Scientist: The target is a DUF3887 domain-containing protein from Sphingomonas.

Target sequence: MRLGLIAVAALTMTTAATGQTAEQGQYASQLRTMLTAVAGGTCPEALMGEGLLKACREQLPQMAPAIKAAGAIQSVKLDKAQDANGQRYEKYTVSFASGKPSTWVIGGLKDGRFEAVYSLGD

Starting nanobody: DVQLVESGGGLVQPGGSLRLSCAASGFTLSSYANGWFRQAPGKEREFIGAIRKGSGITYYAVSEKGRFTISRDNSKNTLYLQMNSLRPEDTAVYYCAAIHASGFFRPPASMYQYWGQGTLVTVSS

Structure prediction before any mutation:
Amino acid sequence: MRLGLIAVAALTMTTAATGQTAEQGQYASQLRTMLTAVAGGTCPEALMGEGLLKACREQLPQMAPAIKAAGAIQSVKLDKAQDANGQRYEKYTVSFASGKPSTWVIGGLKDGRFEAVYSLGD
Amino acid sequence: DVQLVESGGGLVQPGGSLRLSCAASGFTLSSYANGWFRQAPGKEREFIGAIRKGSGITYYAVSEKGRFTISRDNSKNTLYLQMNSLRPEDTAVYYCAAIHASGFFRPPASMYQYWGQGTLVTVSS
């Protein structure tokens, strides 16, 4: 009697986790870097176009404590990507240590700098 | 029925001042971020500035040099644009817009959900 039939069936189960990692989007690390910098009280000039940088600086005194109070970023997960006016925008769910996730959009990349970063009201 | 209606446009001389209004109906304006845009003849729509939902923190386009001030009167559900030291280059149709968004940033015009129909401002002697 052969016992090897049971072990072969268990080995045919493939994990699909690798494919999901490849589909994480293009801007997750830059979004994390921006939110972390803002929580620390700075606008990262290397990632921000002129318009975004000006908006960041004008809002920083109010936004820095709000993002810091949310706690450390625990995950940045791509919800969807879309193109608008020939520019790419990516929507992410960001989970913070405080427990409530928030939705962020980042895009308008030009010469290594983004023109748009904003959170959605839901 | 959601609506934004701009008013207060007209003819003004260079160096003059004008206050535009944007009355919202069908929704609470302060539950949204609100923006002002303009479009001159033959040009693309240009961001002027915006006000965050709730707190009323404002931010402005890089080209804006402190001549324009955005404010919101929540009791009247109305957004304002105060324009001072007007120049012929400020001639445009002015639009208000709303987006259900928060946080710092500049949502692009294409992401704004509600738009007014515009009010014409002409700066000429």

All structures and effects on binding are computed, not measured.

In the first trial, is mutating the binder's isoleucine 57 to serine likely to strengthen binding?

Colleague: No, it is probably neutral, so the start remains our reference, the best design so far. In CDR2, Ile57 rests against target Gln59 and Gln62, whereas serine only grazes Gln59. A new hydrogen bond from binder Arg52 to target Gln62 may compensate.

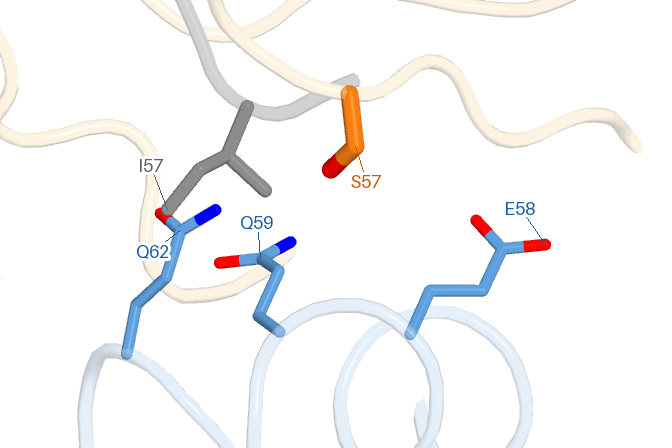
Isoleucine 57 (gray) to serine (orange), with target Glu58, Gln59 and Gln62 (blue). Here and below, any dashes link polar atoms that lie close in one sampled model; only those that persist from model to model count as bonds in the text.

Scientist: With isoleucine 57 to serine plus methionine 111 to isoleucine, is binding tightened or loosened?

Colleague: Loosened, the prediction suggests. Met111 in CDR3 lies against target Gln82, Tyr89 and Tyr118, but the variant cannot be placed reliably. Since the serine alone is neutral, suspicion falls on the branched isoleucine.

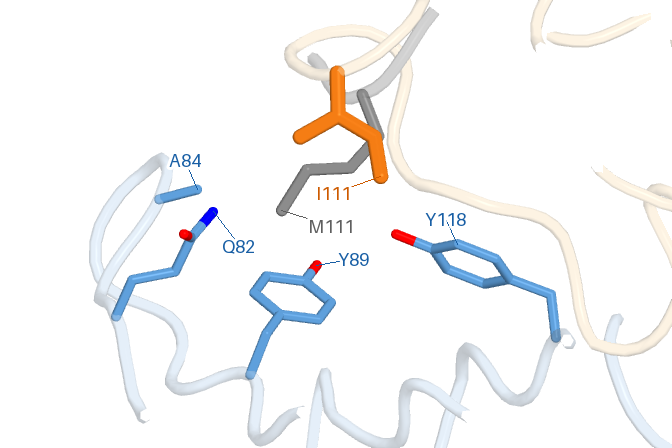
Methionine 111 to isoleucine, overlaid on the reference pose, with target Gln82, Tyr89 and Tyr118.

Scientist: Does serine 110 to threonine improve complementarity?

Colleague: No, predicted binding probably worsens. Ser110 in CDR3 only brushes target Ala84 and Asn85, and the variant's placement is uncertain, so the contacts offer no explanation.

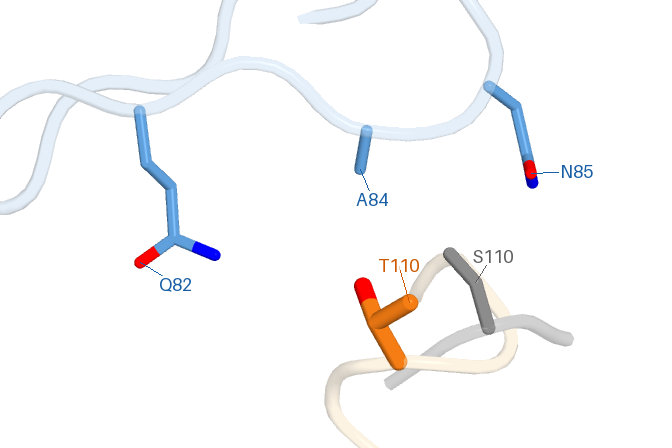
Serine 110 to threonine, with target Gln82, Ala84 and Asn85.

Scientist: Is phenylalanine 105 to histidine with proline 107 to phenylalanine predicted to improve on the reference?

Colleague: No, it is a step backward. Both original CDR3 residues contact target Tyr118, and Phe105 also meets target Val117. No dependable pose emerges. Added polarity at 105 or the loss of proline's rigidity could be responsible.

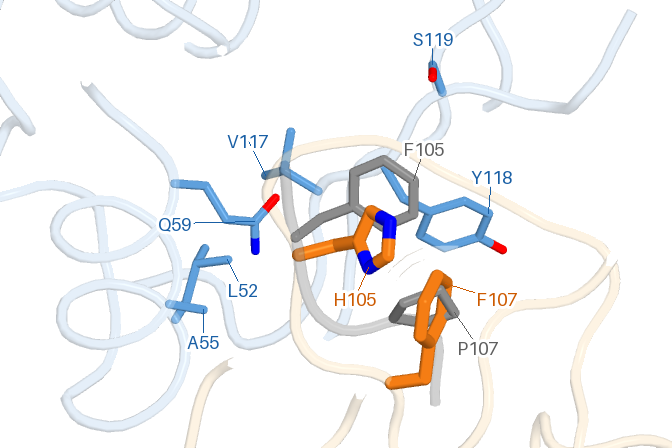
Phenylalanine 105 to histidine and proline 107 to phenylalanine, with target Val117 and Tyr118.

Scientist: Is phenylalanine 104 to leucine harmful or helpful?

Colleague: Neither, as modelled. This CDR3 ring touches target Val38, Met48, Gln59, Met63, Trp104 and Val117. Leucine meets target Cys56 instead and keeps the backbone hydrogen bond to Gln59. Binder Lys53 gains a salt bridge to target Asp122, and binder Ser102 a hydrogen bond to target Gly121, perhaps offsetting the lost packing.

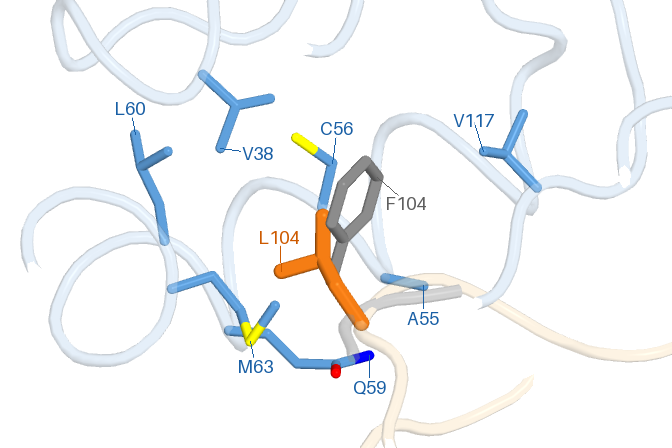
Phenylalanine 104 to leucine, with target Cys56, Gln59, Met63 and Val117.

Scientist: Is methionine 111 to alanine likely to strengthen binding?

Colleague: Yes, the predicted gain is large, and this becomes the reference. Alanine gives up target Gln82 and Tyr89 but keeps Tyr118. The salt bridge from binder Lys53 to target Asp122 appears, and binder Phe105 reaches target Met48 and Val38, taking the latter from binder Phe104. A small side chain may let the loop settle where methionine and isoleucine crowd it.

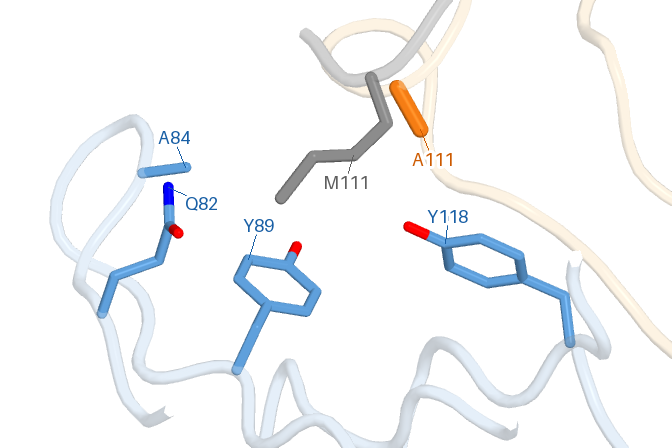
Methionine 111 to alanine, with target Gln82, Tyr89 and Tyr118.

Scientist: With lysine 53 to arginine and arginine 106 to histidine, is binding tightened or loosened?

Colleague: Seemingly neither, in the prediction, so the reference stands. Position 53 in CDR2 trades its salt bridge for a hydrogen bond to the backbone of target Gly121. In CDR3, histidine preserves arginine's contacts with target Gly51, Leu52 and Ala55 and its bonds to the Glu115 and Val117 backbones, which may explain the tie.

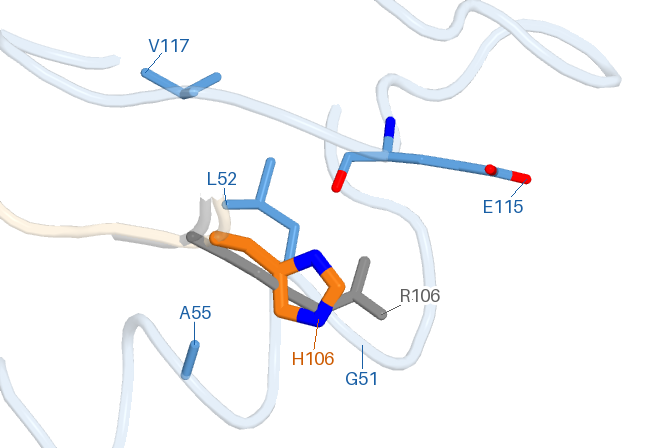
Arginine 106 to histidine, with target Gly51, Leu52, Ala55, Glu115 and Val117.

Scientist: Do histidine 100 to tyrosine and phenylalanine 104 to tyrosine improve complementarity?

Colleague: Yes, computed binding improves, and both enter the reference. Tyr100 in CDR3 keeps the backbone hydrogen bond with target Gly121 and adds packing there. Tyr104 retains target Met63 and Ala66 but loses Trp104, while binder Arg106 loses its bond to target Glu115. The added packing may help, but neither mutation can be credited alone.

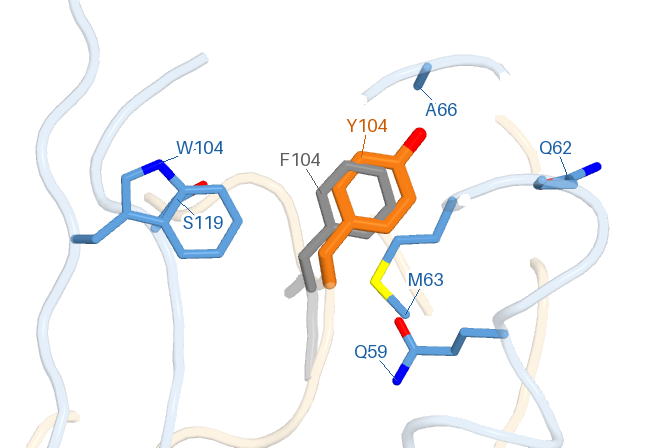
Phenylalanine 104 to tyrosine, with target Met63, Ala66 and Trp104.

Scientist: Is tyrosine 100 to valine with glycine 103 to alanine predicted to be an improvement?

Colleague: No, it is a large step backward. Valine loses both the hydrogen bond and the packing with target Gly121. Ala103, like the glycine, hardly engages the target, and binder Tyr104 slips off target Ala66. The lost anchor may be the cause, though CDR3 could also need glycine's flexibility.

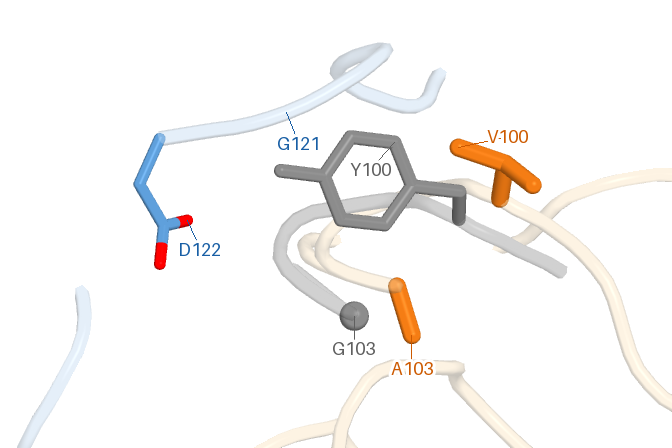
Tyrosine 100 to valine and glycine 103 to alanine, with target Gly121 and Asp122.

Scientist: Is tyrosine 104 to proline harmful or helpful?

Colleague: Harmful, according to the prediction. Proline makes a backbone hydrogen bond to target Gln59 but abandons Met63 and Ala66, and binder Leu-sized or larger side chains at 104 may simply cover this helical surface better. Binder Phe105 also loses target Cys56, suggesting that proline distorts the loop.

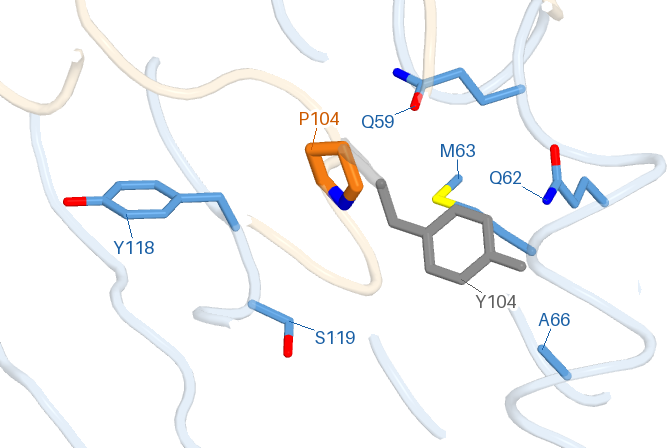
Tyrosine 104 to proline, with target Gln59, Met63 and Ala66.

Scientist: Are phenylalanine 105 to leucine and arginine 106 to histidine likely to strengthen binding?

Colleague: Yes, that is expected, and both join the reference. Leucine drops target Val38 and Met48 but keeps Leu52, Cys56, Met63, Trp104 and Val117. Histidine loses only target Gly51. Shedding contacts does not itself explain a gain, though leucine may fit this hydrophobic pocket more comfortably.

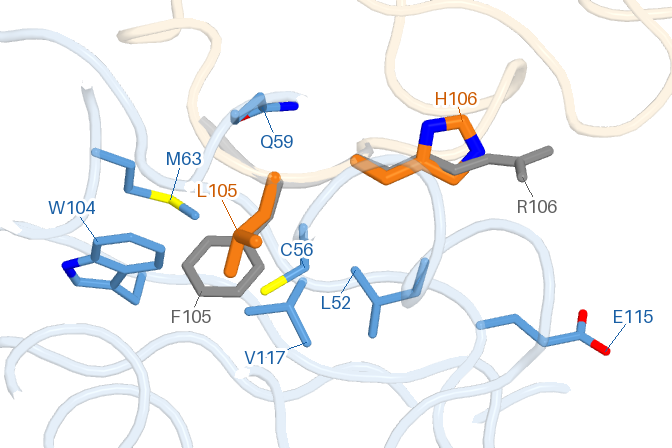
Phenylalanine 105 to leucine and arginine 106 to histidine, with target Leu52, Cys56, Met63 and Val117.

Scientist: With histidine 106 to tryptophan, is binding tightened or loosened?

Colleague: Greatly loosened, by the look of the prediction. Histidine sits against target Leu52 and Ala55 while pairing its backbone with Val117. The variant has no trustworthy pose, so I can only infer that the double ring is too bulky.

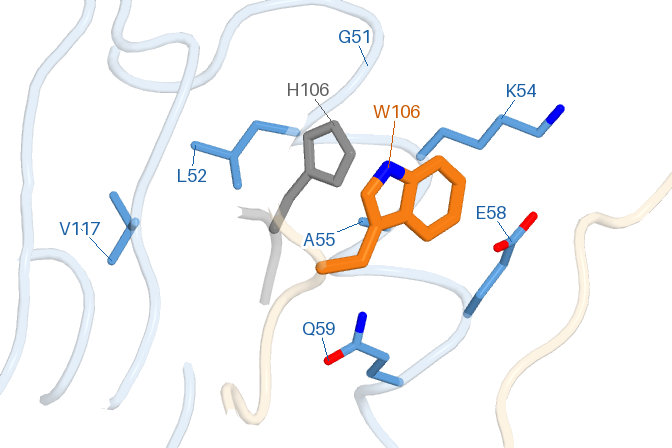
Histidine 106 to tryptophan, with target Leu52, Ala55 and Val117.

Scientist: Does leucine 105 to phenylalanine improve complementarity?

Colleague: No, modelled binding worsens, although the ring regains target Val38 and Met48 and keeps leucine's contacts. This reversal isolates position 105 and supports leucine's part in the earlier gain. Touching more residues need not mean fitting better.

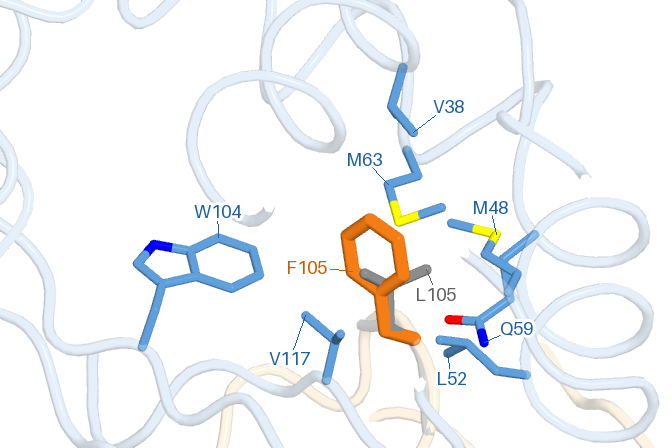
Leucine 105 to phenylalanine, with target Val38, Met48, Leu52 and Met63.

Scientist: Is glycine 26 to serine with tyrosine 104 to glutamine predicted to beat the reference?

Colleague: No, it falls behind. Position 26 in CDR1 makes no lasting target contact either way. Glutamine only skims target Gln59, Met63 and Ser119, and binder Ser102 loses its backbone pairing with Ser119. Losing tyrosine's packing against target Met63 and Ala66 seems the likelier cause, though it is not isolated.

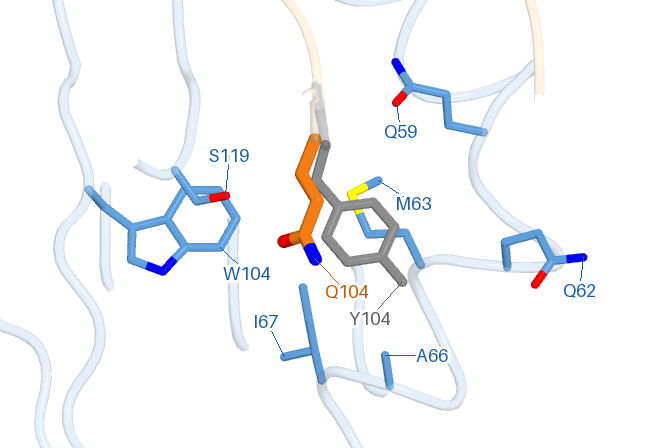
Tyrosine 104 to glutamine, with target Gln59, Met63, Ala66 and Ser119.

Scientist: Is histidine 106 to lysine harmful or helpful?

Colleague: Helpful, as computed, making this the reference. Lysine keeps target Leu52, Ala55 and the Val117 backbone bond, and adds Gly51. Binder Ile57 gains target Gln59, while binder Leu105 loses target Trp104. A slender chain may lie along the helix better than a ring or arginine's broad tip.

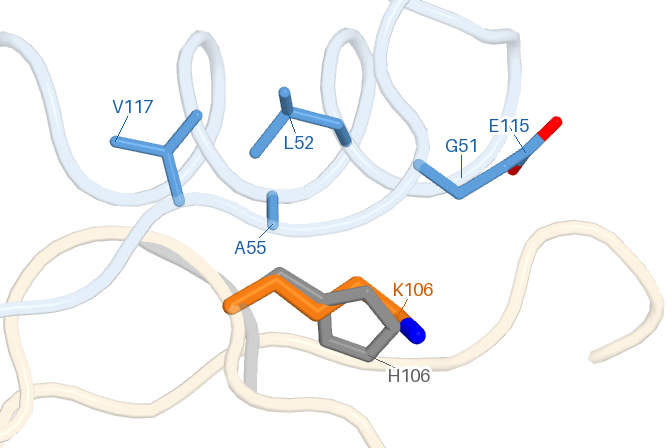
Histidine 106 to lysine, with target Gly51, Leu52, Ala55 and Val117.

Scientist: Which design is best overall?

Colleague: The one carrying Tyr100, Tyr104, Leu105, Lys106 and Ala111, which is predicted to bind far better than the start.

Final sequence: DVQLVESGGGLVQPGGSLRLSCAASGFTLSSYANGWFRQAPGKEREFIGAIRKGSGITYYAVSEKGRFTISRDNSKNTLYLQMNSLRPEDTAVYYCAAIYASGYLKPPASAYQYWGQGTLVTVSS

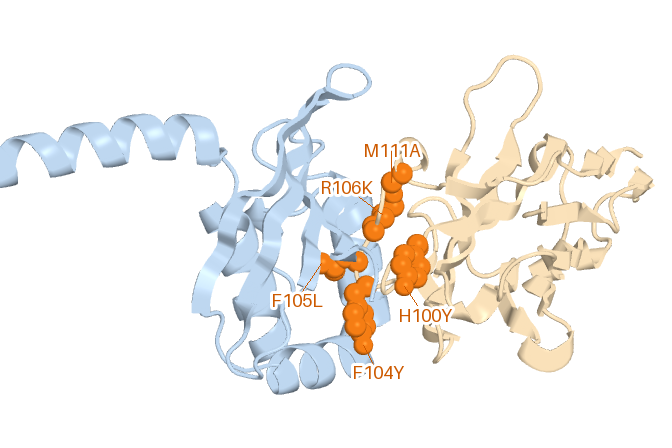
The final complex, with the target pale blue, the binder pale orange and side chains that differ from the start as orange spheres.

Scientist: What does this target want from a binder?

Colleague: The predictions favor a CDR3 whose backbone at 100, 102 and 106 pairs with target Gly121, Ser119 and Val117, respectively. They favor leucine at 105 in the hydrophobic pocket, lysine at 106 along the helix, and small alanine at 111, which joins binder Pro107 and Pro108 around target Tyr118. Tyrosines at 100 and 104 are favored as a pair, covering target Gly121, Met63 and Ala66. Binder Ile57, Tyr59, Tyr60 and Val62 add helix contacts, though serine is tolerated at 57.

The predictions disfavor proline at 104, phenylalanine at 105, tryptophan at 106, and probably threonine at 110 and isoleucine at 111. Valine at 100, alanine at 103, glutamine at 104, histidine at 105 and phenylalanine at 107 also warrant caution, although each loses only in combination.